# Mutating a nanobody against a halobacterial DUF6841 protein

An arginine on a strand of the target stands out at this site, where most of the other charged residues are acidic. Nearby lie a short loop and a helix that mixes carboxylates with hydrophobic side chains. The target is a DUF6841 domain-containing protein from Halobacteria, and the binder is a 115-residue nanobody.

Target sequence: MDTERAVRKFVHDYGETFSDGDPEAVAANFHEPALLVAESVRTLETRDAVEDIFAAILDSLAERGYAYSEAEAVDVEVVADDRARGRVRWVRYTADDEVLERLVTTHVFRRTGDGWKMVVLLPHD

Starting nanobody: QLQLVESGGGLVQAGGSMRLSCAASRNIIPYSMGWHRQAPGKQRELVAKIDDYGTDYADSVKGRFTISRDNTKNTVYLQMNSLKVEDTAVYYCAAYLDFPPTDYWGQGTQVTVSS

All structures and binding outcomes here are computed, with no measurements behind them. Numbering runs sequentially along each chain, not by an antibody scheme. Mutations are always in the binder, and each trial builds on the running best, initially the starting nanobody.

## Trial 1: N27Y, D52E and Y53Q

In CDR1, N27 hydrogen-bonds to target D52. In CDR2, the binder's own D52 forms a salt bridge with target R42, and Y53 hydrogen-bonds to the backbone of target V41. Together, N27Y, D52E and Y53Q sharply reduce predicted affinity.

E52 and Q53 preserve their predecessors' bonds, while Y27 finds no stable partner. The lost hydrogen bond is a suspect, though any of the three mutations could contribute.

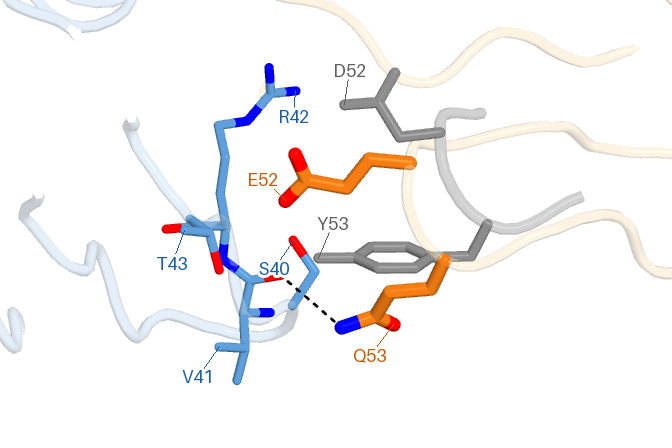
D52E and Y53Q beside target V41 and R42, with old side chains in gray, new ones in orange and target residues in blue. These views use one predicted model apiece and draw its polar contacts as dashes; the discussion ignores those that don't recur across predictions.

## Trial 2: N27H, D98Y and F99I

N27 bonds to target D52. In CDR3, D98 hydrogen-bonds to the backbone and side chain of target S40, and F99 rests against target I57, L103 and P123. With N27H, D98Y and F99I, predicted binding goes far down.

H27 keeps its bond and I99 finds a shifted set of hydrophobic neighbors, but Y98 only leans on target E39. Losing the carboxylate's hold on target S40 is a plausible cost.

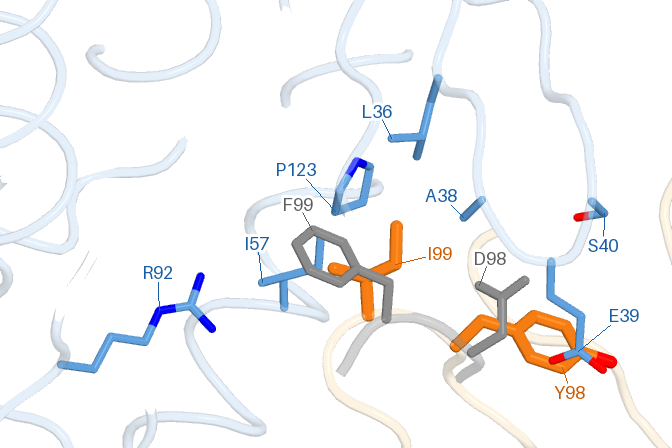
F99I and D98Y near target L36, A38, E39, S40, I57 and P123.

## Trial 3: D98E

D98 holds target S40 despite the nearby negative charge of target E39. If D98E is introduced, the computed verdict is improved binding, and the mutation is carried forward.

E98 retains the hydrogen bonds and also touches target A38, while F99 slips off target I57. Since the charge is unchanged, the extra methylene probably lets the carboxylate fit the target loop more comfortably.

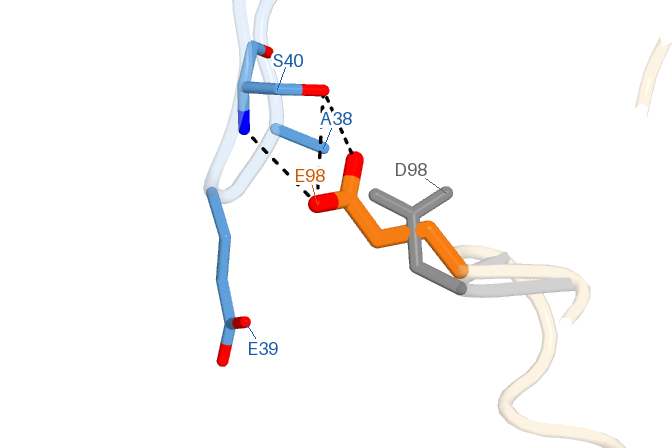
D98E beside target A38, E39 and S40.

## Trial 4: I29Y and Y96R

I29 in CDR1 bonds to target R42 through its own backbone, and Y96 in CDR3 has no lasting contact. The I29Y, Y96R variant is predicted to bind more strongly than the running best, and replaces it.

Y29 keeps the backbone bond and lies against target R42, A49, D52 and I53, while R96 forms a salt bridge with target E39. Added packing, charge pairing or both could explain the gain.

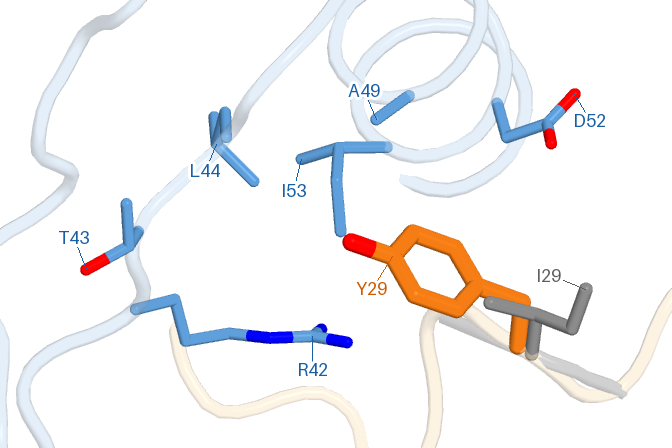
I29Y among target R42, A49, D52 and I53.

## Trial 5: Y29E and Y104K

Y29 sits between the target's strand and helix, and Y104 in CDR3 touches and hydrogen-bonds to target E63. The Y29E and Y104K mutations greatly reduce modelled affinity.

K104 gains a salt bridge with target E63, but E29 loses both packing and backbone bond and brings a like charge near target D52. Those costs may outweigh the new charge pair.

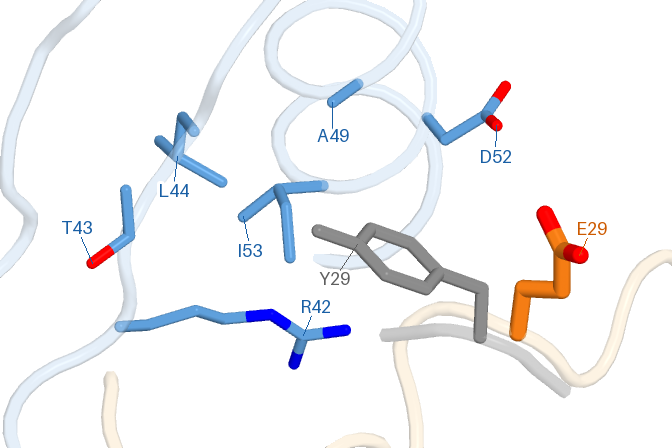
Y29E near target R42, A49, D52 and I53.

## Trial 6: N27Y and D52L

N27 bonds to target D52, while binder D52 pairs with target R42. With N27Y and D52L, predicted binding goes down.

Both new side chains still touch those partners, but the hydrogen bond and salt bridge are gone. Simple packing appears to be a poor substitute against these charged residues.

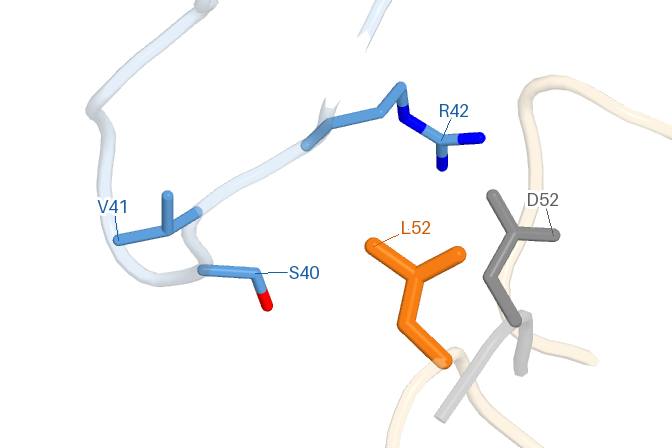
Binder D52L beside target S40, V41 and R42.

## Trial 7: P30F, R96G and F99Y

P30 in CDR1 nestles against target D52, I53 and A56, with its backbone bonded to target R42. R96 pairs with target E39, and F99 touches target L103 and P123. If P30F, R96G and F99Y are introduced, the predicted verdict is severe impairment.

No reliable bound arrangement emerges, so contacts cannot explain the loss. One guess is that phenylalanine is too bulky for the proline's place.

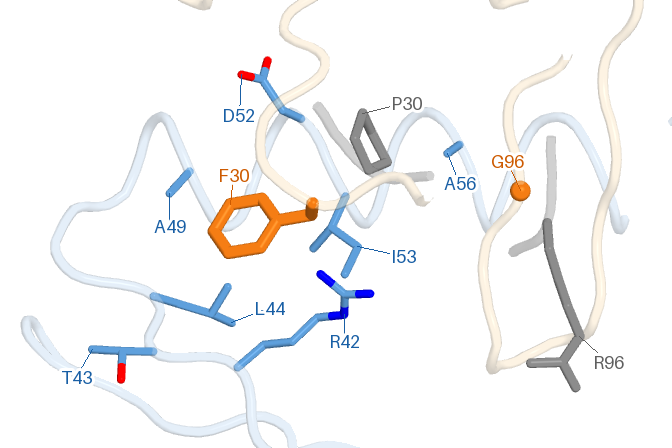
P30F and R96G, shown with target R42, D52, I53 and A56.

## Trial 8: Y53G and R96Y

Y53 lies against target V41 and R42, bonding to the valine's backbone, and R96 pairs with target E39. The Y53G, R96Y variant is predicted to bind about as well as the running best, which stays in place.

Neither new residue keeps a steady contact, so both interactions look dispensable here. That indirectly points to Y29 as the main contributor in trial 4.

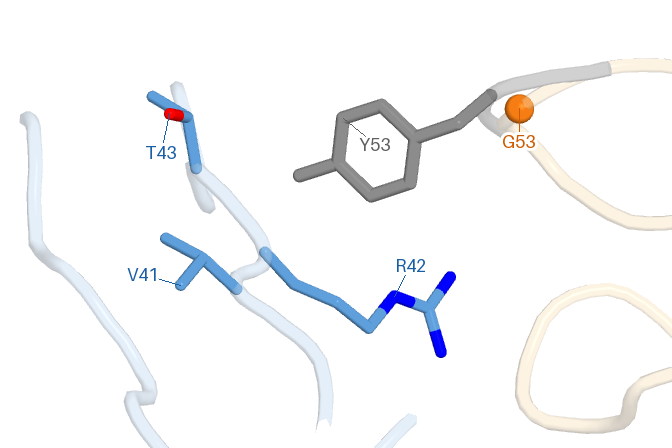
Y53G beside target V41, R42 and T43.

## Trial 9: R26A and P100I

R26 in CDR1 forms a salt bridge with target D59 and bonds to the backbone of target A55. P100 in CDR3 rests on target I57 and L61. The R26A and P100I mutations strongly reduce expected affinity.

A26 loses contact, while I100 still touches the helix. Elsewhere, N27 loses its bond to target D52, and E98 its bonds to the target loop's backbone. Removing the proline may reshape CDR3, although its effect cannot be separated from that of R26A.

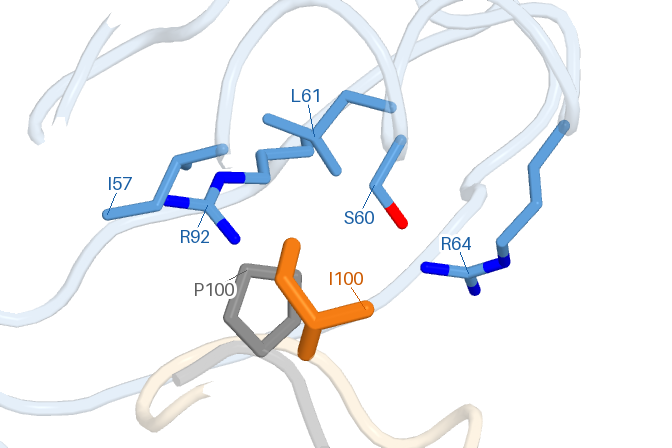
P100I near target I57, S60 and L61.

## Trial 10: R26I and Y29I

R26 engages target A55 and D59, and Y29 covers the patch around target I53. With R26I and Y29I, computed binding drops steeply.

I26 has no stable partner, and I29 keeps only the backbone bond to target R42. Isoleucine seems unable to cover the surface that the ring reaches, though the change at 26 may also matter.

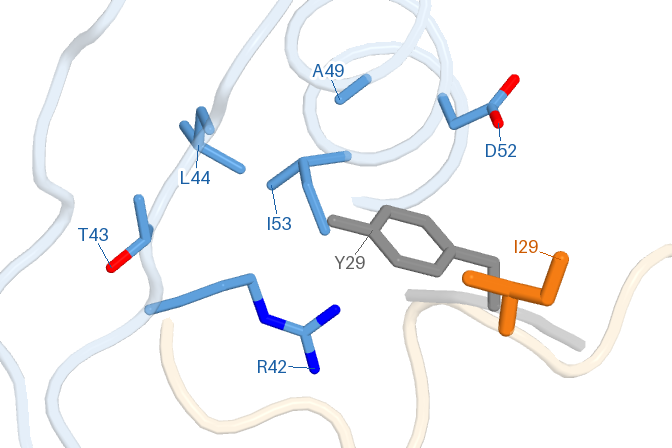
Y29I near target R42, A49, D52 and I53.

## Trial 11: T102L

T102 in CDR3 sits against target S60 and hydrogen-bonds to it. If T102L is introduced, the modelled verdict is impaired binding.

L102 only grazes the serine. P100 also loses target L61, and Y104 its hydrogen bond to target E63. Threonine's small size and hydroxyl probably help seat this whole stretch on the helix.

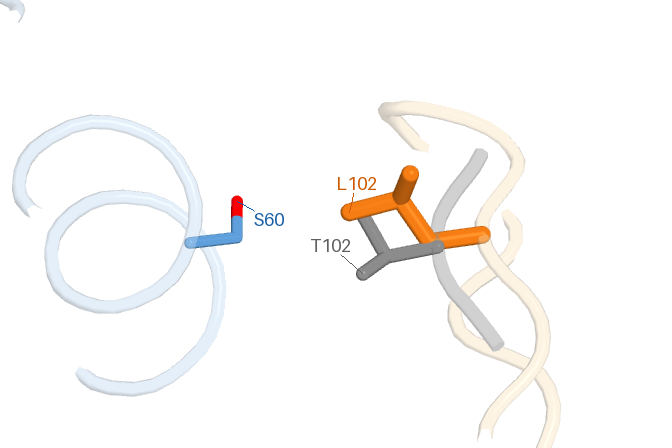
T102L beside target S60.

## Trial 12: E98W and Y104K

E98 hydrogen-bonds to the backbone of target E39 and S40 and to that serine's side chain, while Y104 bonds to target E63. The E98W, Y104K variant is predicted to be a far weaker binder than the running best.

W98 merely touches target E39, echoing Y98 in trial 2 and suggesting that rings cannot replace those bonds. K104 again pairs with target E63, but its own effect is unresolved.

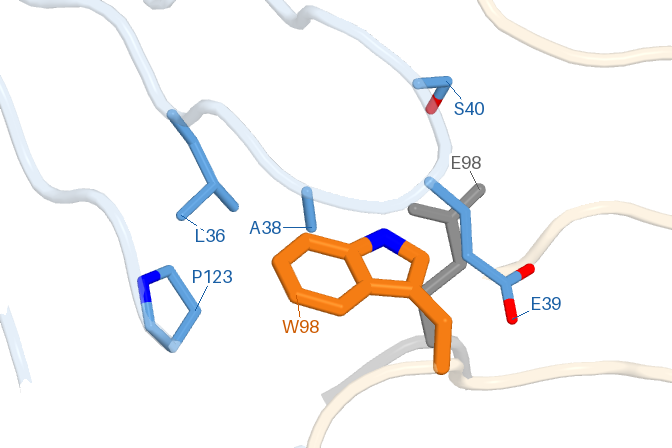
E98W near target A38, E39, S40 and P123.

## Trial 13: Y29N, Y53G and E98D

Y29 lies against the target helix, Y53 against target V41 and R42, and E98 against the target loop. The Y29N, Y53G and E98D mutations reduce predicted affinity.

N29 keeps only its backbone bond, G53 loses contact, and D98 holds target S40 but misses the backbone of target E39. Given trials 3 and 8, positions 29 and 98 are the likelier causes.

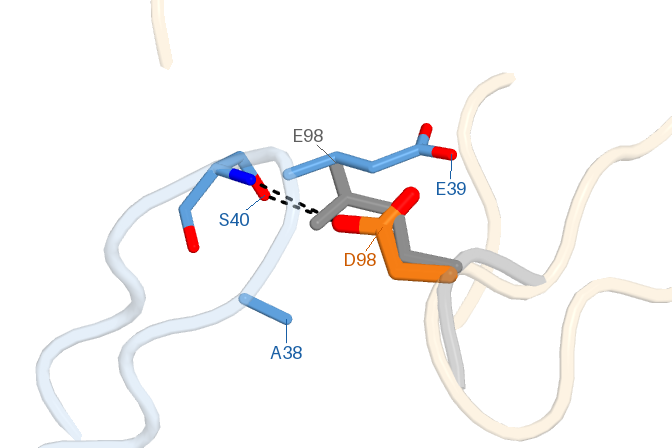
E98D beside target A38, E39 and S40.

## Trial 14: Y29D, P30F and P100A

Y29 and P30 bridge target R42 and the helix, and P100 touches target I57 and L61. With Y29D, P30F and P100A, expected binding goes far down.

The complex is too uncertain for its contacts to be read. An acid near target D52 and the loss of two loop-stiffening prolines are both possible causes.

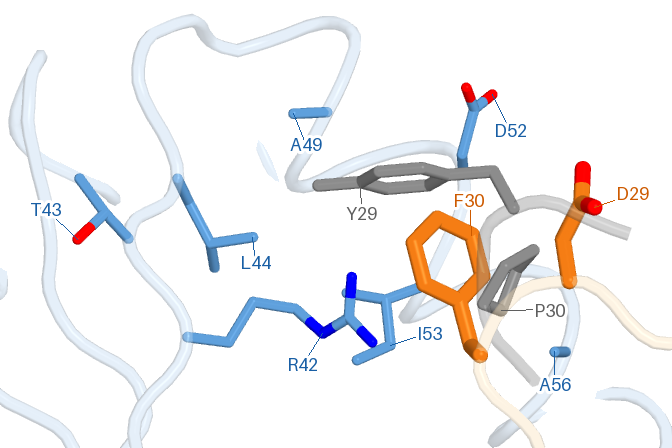
P30F and Y29D with target R42, D52, I53 and A56.

## Trial 15: R96Y and E98D

R96 pairs with the side chain of target E39, whose backbone bonds to binder E98. If R96Y and E98D are introduced, the predicted verdict is impairment.

Both interactions disappear, although D98 still bonds to target S40. Since R96Y is tolerated in trial 8, the shorter acid is the likelier cause, consistent with trial 3.

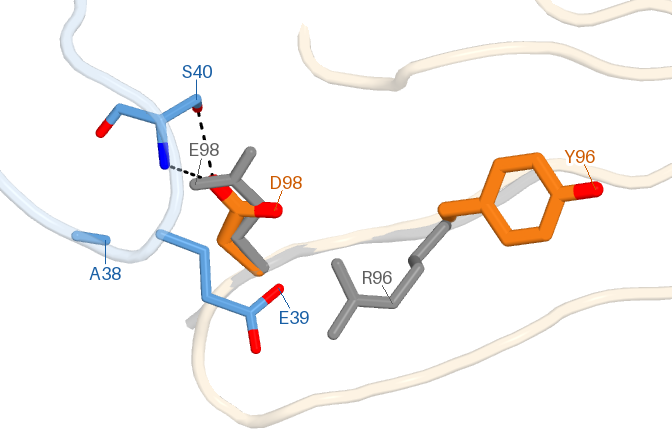
E98D and R96Y beside target A38, E39 and S40.

## Trial 16: Y29D and T102V

Y29 covers target A49, D52 and I53, and T102 bonds to target S60. The Y29D, T102V variant is modelled as a much weaker binder than the running best.

D29 keeps the backbone bond but trades ring packing for a like charge near target D52. V102 lacks the hydroxyl and hardly reaches target S60. Both probably hurt, in line with trials 5 and 11.

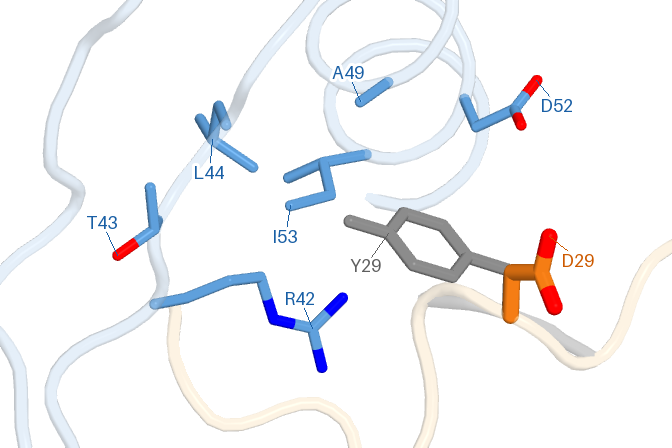
Y29D near target R42, A49, D52 and I53.

## Trial 17: R26D, Y31F and P101K

R26 engages target A55 and D59, Y31 in CDR1 touches target A56, and P101 in CDR3 has no steady partner. The R26D, Y31F and P101K mutations enhance predicted affinity, and all three are carried forward.

K101 forms a salt bridge with target E39, F31 still touches target A56, and the backbone of binder Q1 gains a bond to target E63. D26, however, swaps a salt bridge for a like charge near target D59. The new bonds may outweigh that apparent cost, but no single mutation can be credited.

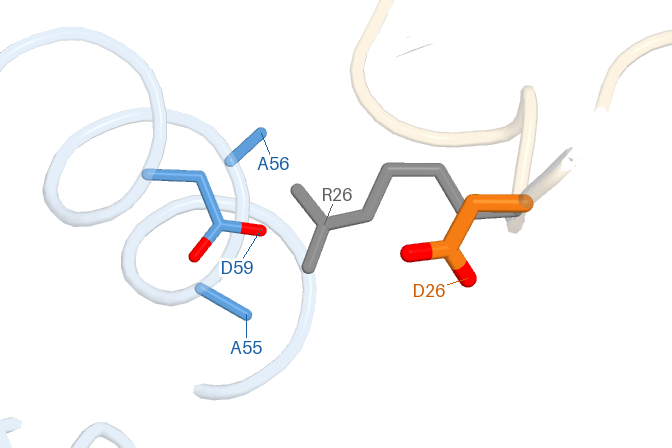
R26D beside target A55, A56 and D59.

## Trial 18: L97W

L97 in CDR3 fits against target A56 and I57. With L97W alone, predicted binding falls sharply.

The nanobody can no longer be placed with confidence, so there are no contacts to compare. The indole is probably too large for this spot on the helix.

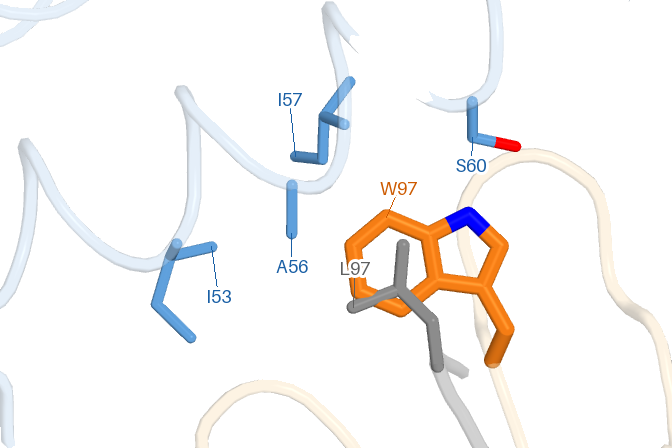
L97W with target I53, A56, I57 and S60.

## Trial 19: P30A and P100A

P30 rests on target I53 and A56, and P100 on target I57 and L61. If P30A and P100A are introduced, the computed verdict is a large loss of binding.

Again there is no dependable bound structure. Alanine is unlikely to clash, so lost packing or loop rigidity at one or both positions is the more plausible explanation.

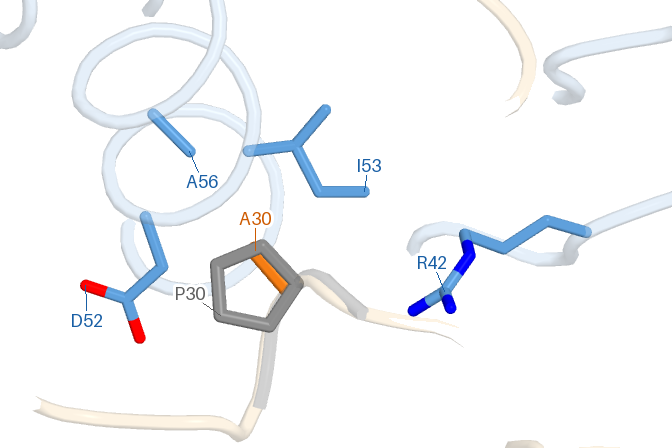
P30A with target R42, D52, I53 and A56.

## The resulting design and what the target favors

The overall best comes from trial 17 and carries R26D, I29Y, Y31F, Y96R, D98E and P101K. It is predicted to bind far better than the start, with a confidently modelled interface.

Final sequence: QLQLVESGGGLVQAGGSMRLSCAASDNIYPFSMGWHRQAPGKQRELVAKIDDYGTDYADSVKGRFTISRDNTKNTVYLQMNSLKVEDTAVYYCAARLEFPKTDYWGQGTQVTVSS

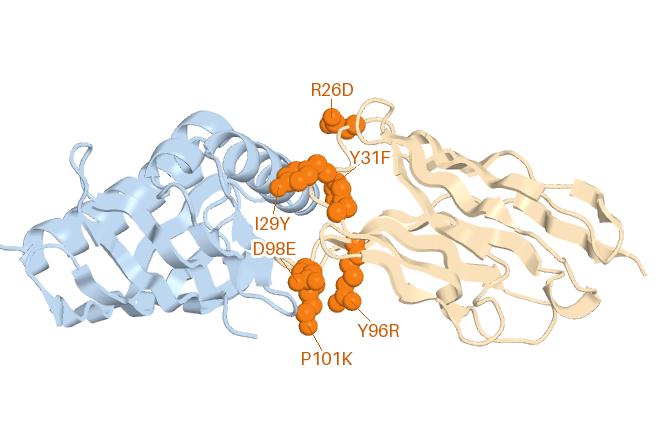
The final complex, with the target in pale blue, the binder in pale orange and side chains that differ from the start as orange spheres.

The predictions favor a binder that fits closely along the target helix, with tyrosine at 29, leucine at 97 and prolines at 30 and 100. The backbone at 29 and 30 holds target R42, and F99 covers target L103 and P123. Among polar positions, the clearest preferences are glutamate at 98 for the target loop and threonine at 102 for target S60. Keeping binder N27, D52 and Y104 is supported only by combined mutations.

Positive side chains at 96 and 101 complement target E39 and each arrives with a predicted gain, although R96, like Y53, looks dispensable in the running best of trial 8. Position 26 has no simple charge rule.

The predictions argue against acids at 29, aromatic rings at 98, tryptophan at 97, purely hydrophobic side chains at 102 and replacement of the prolines at 30 and 100. Of these, only L97W and T102L are tested alone.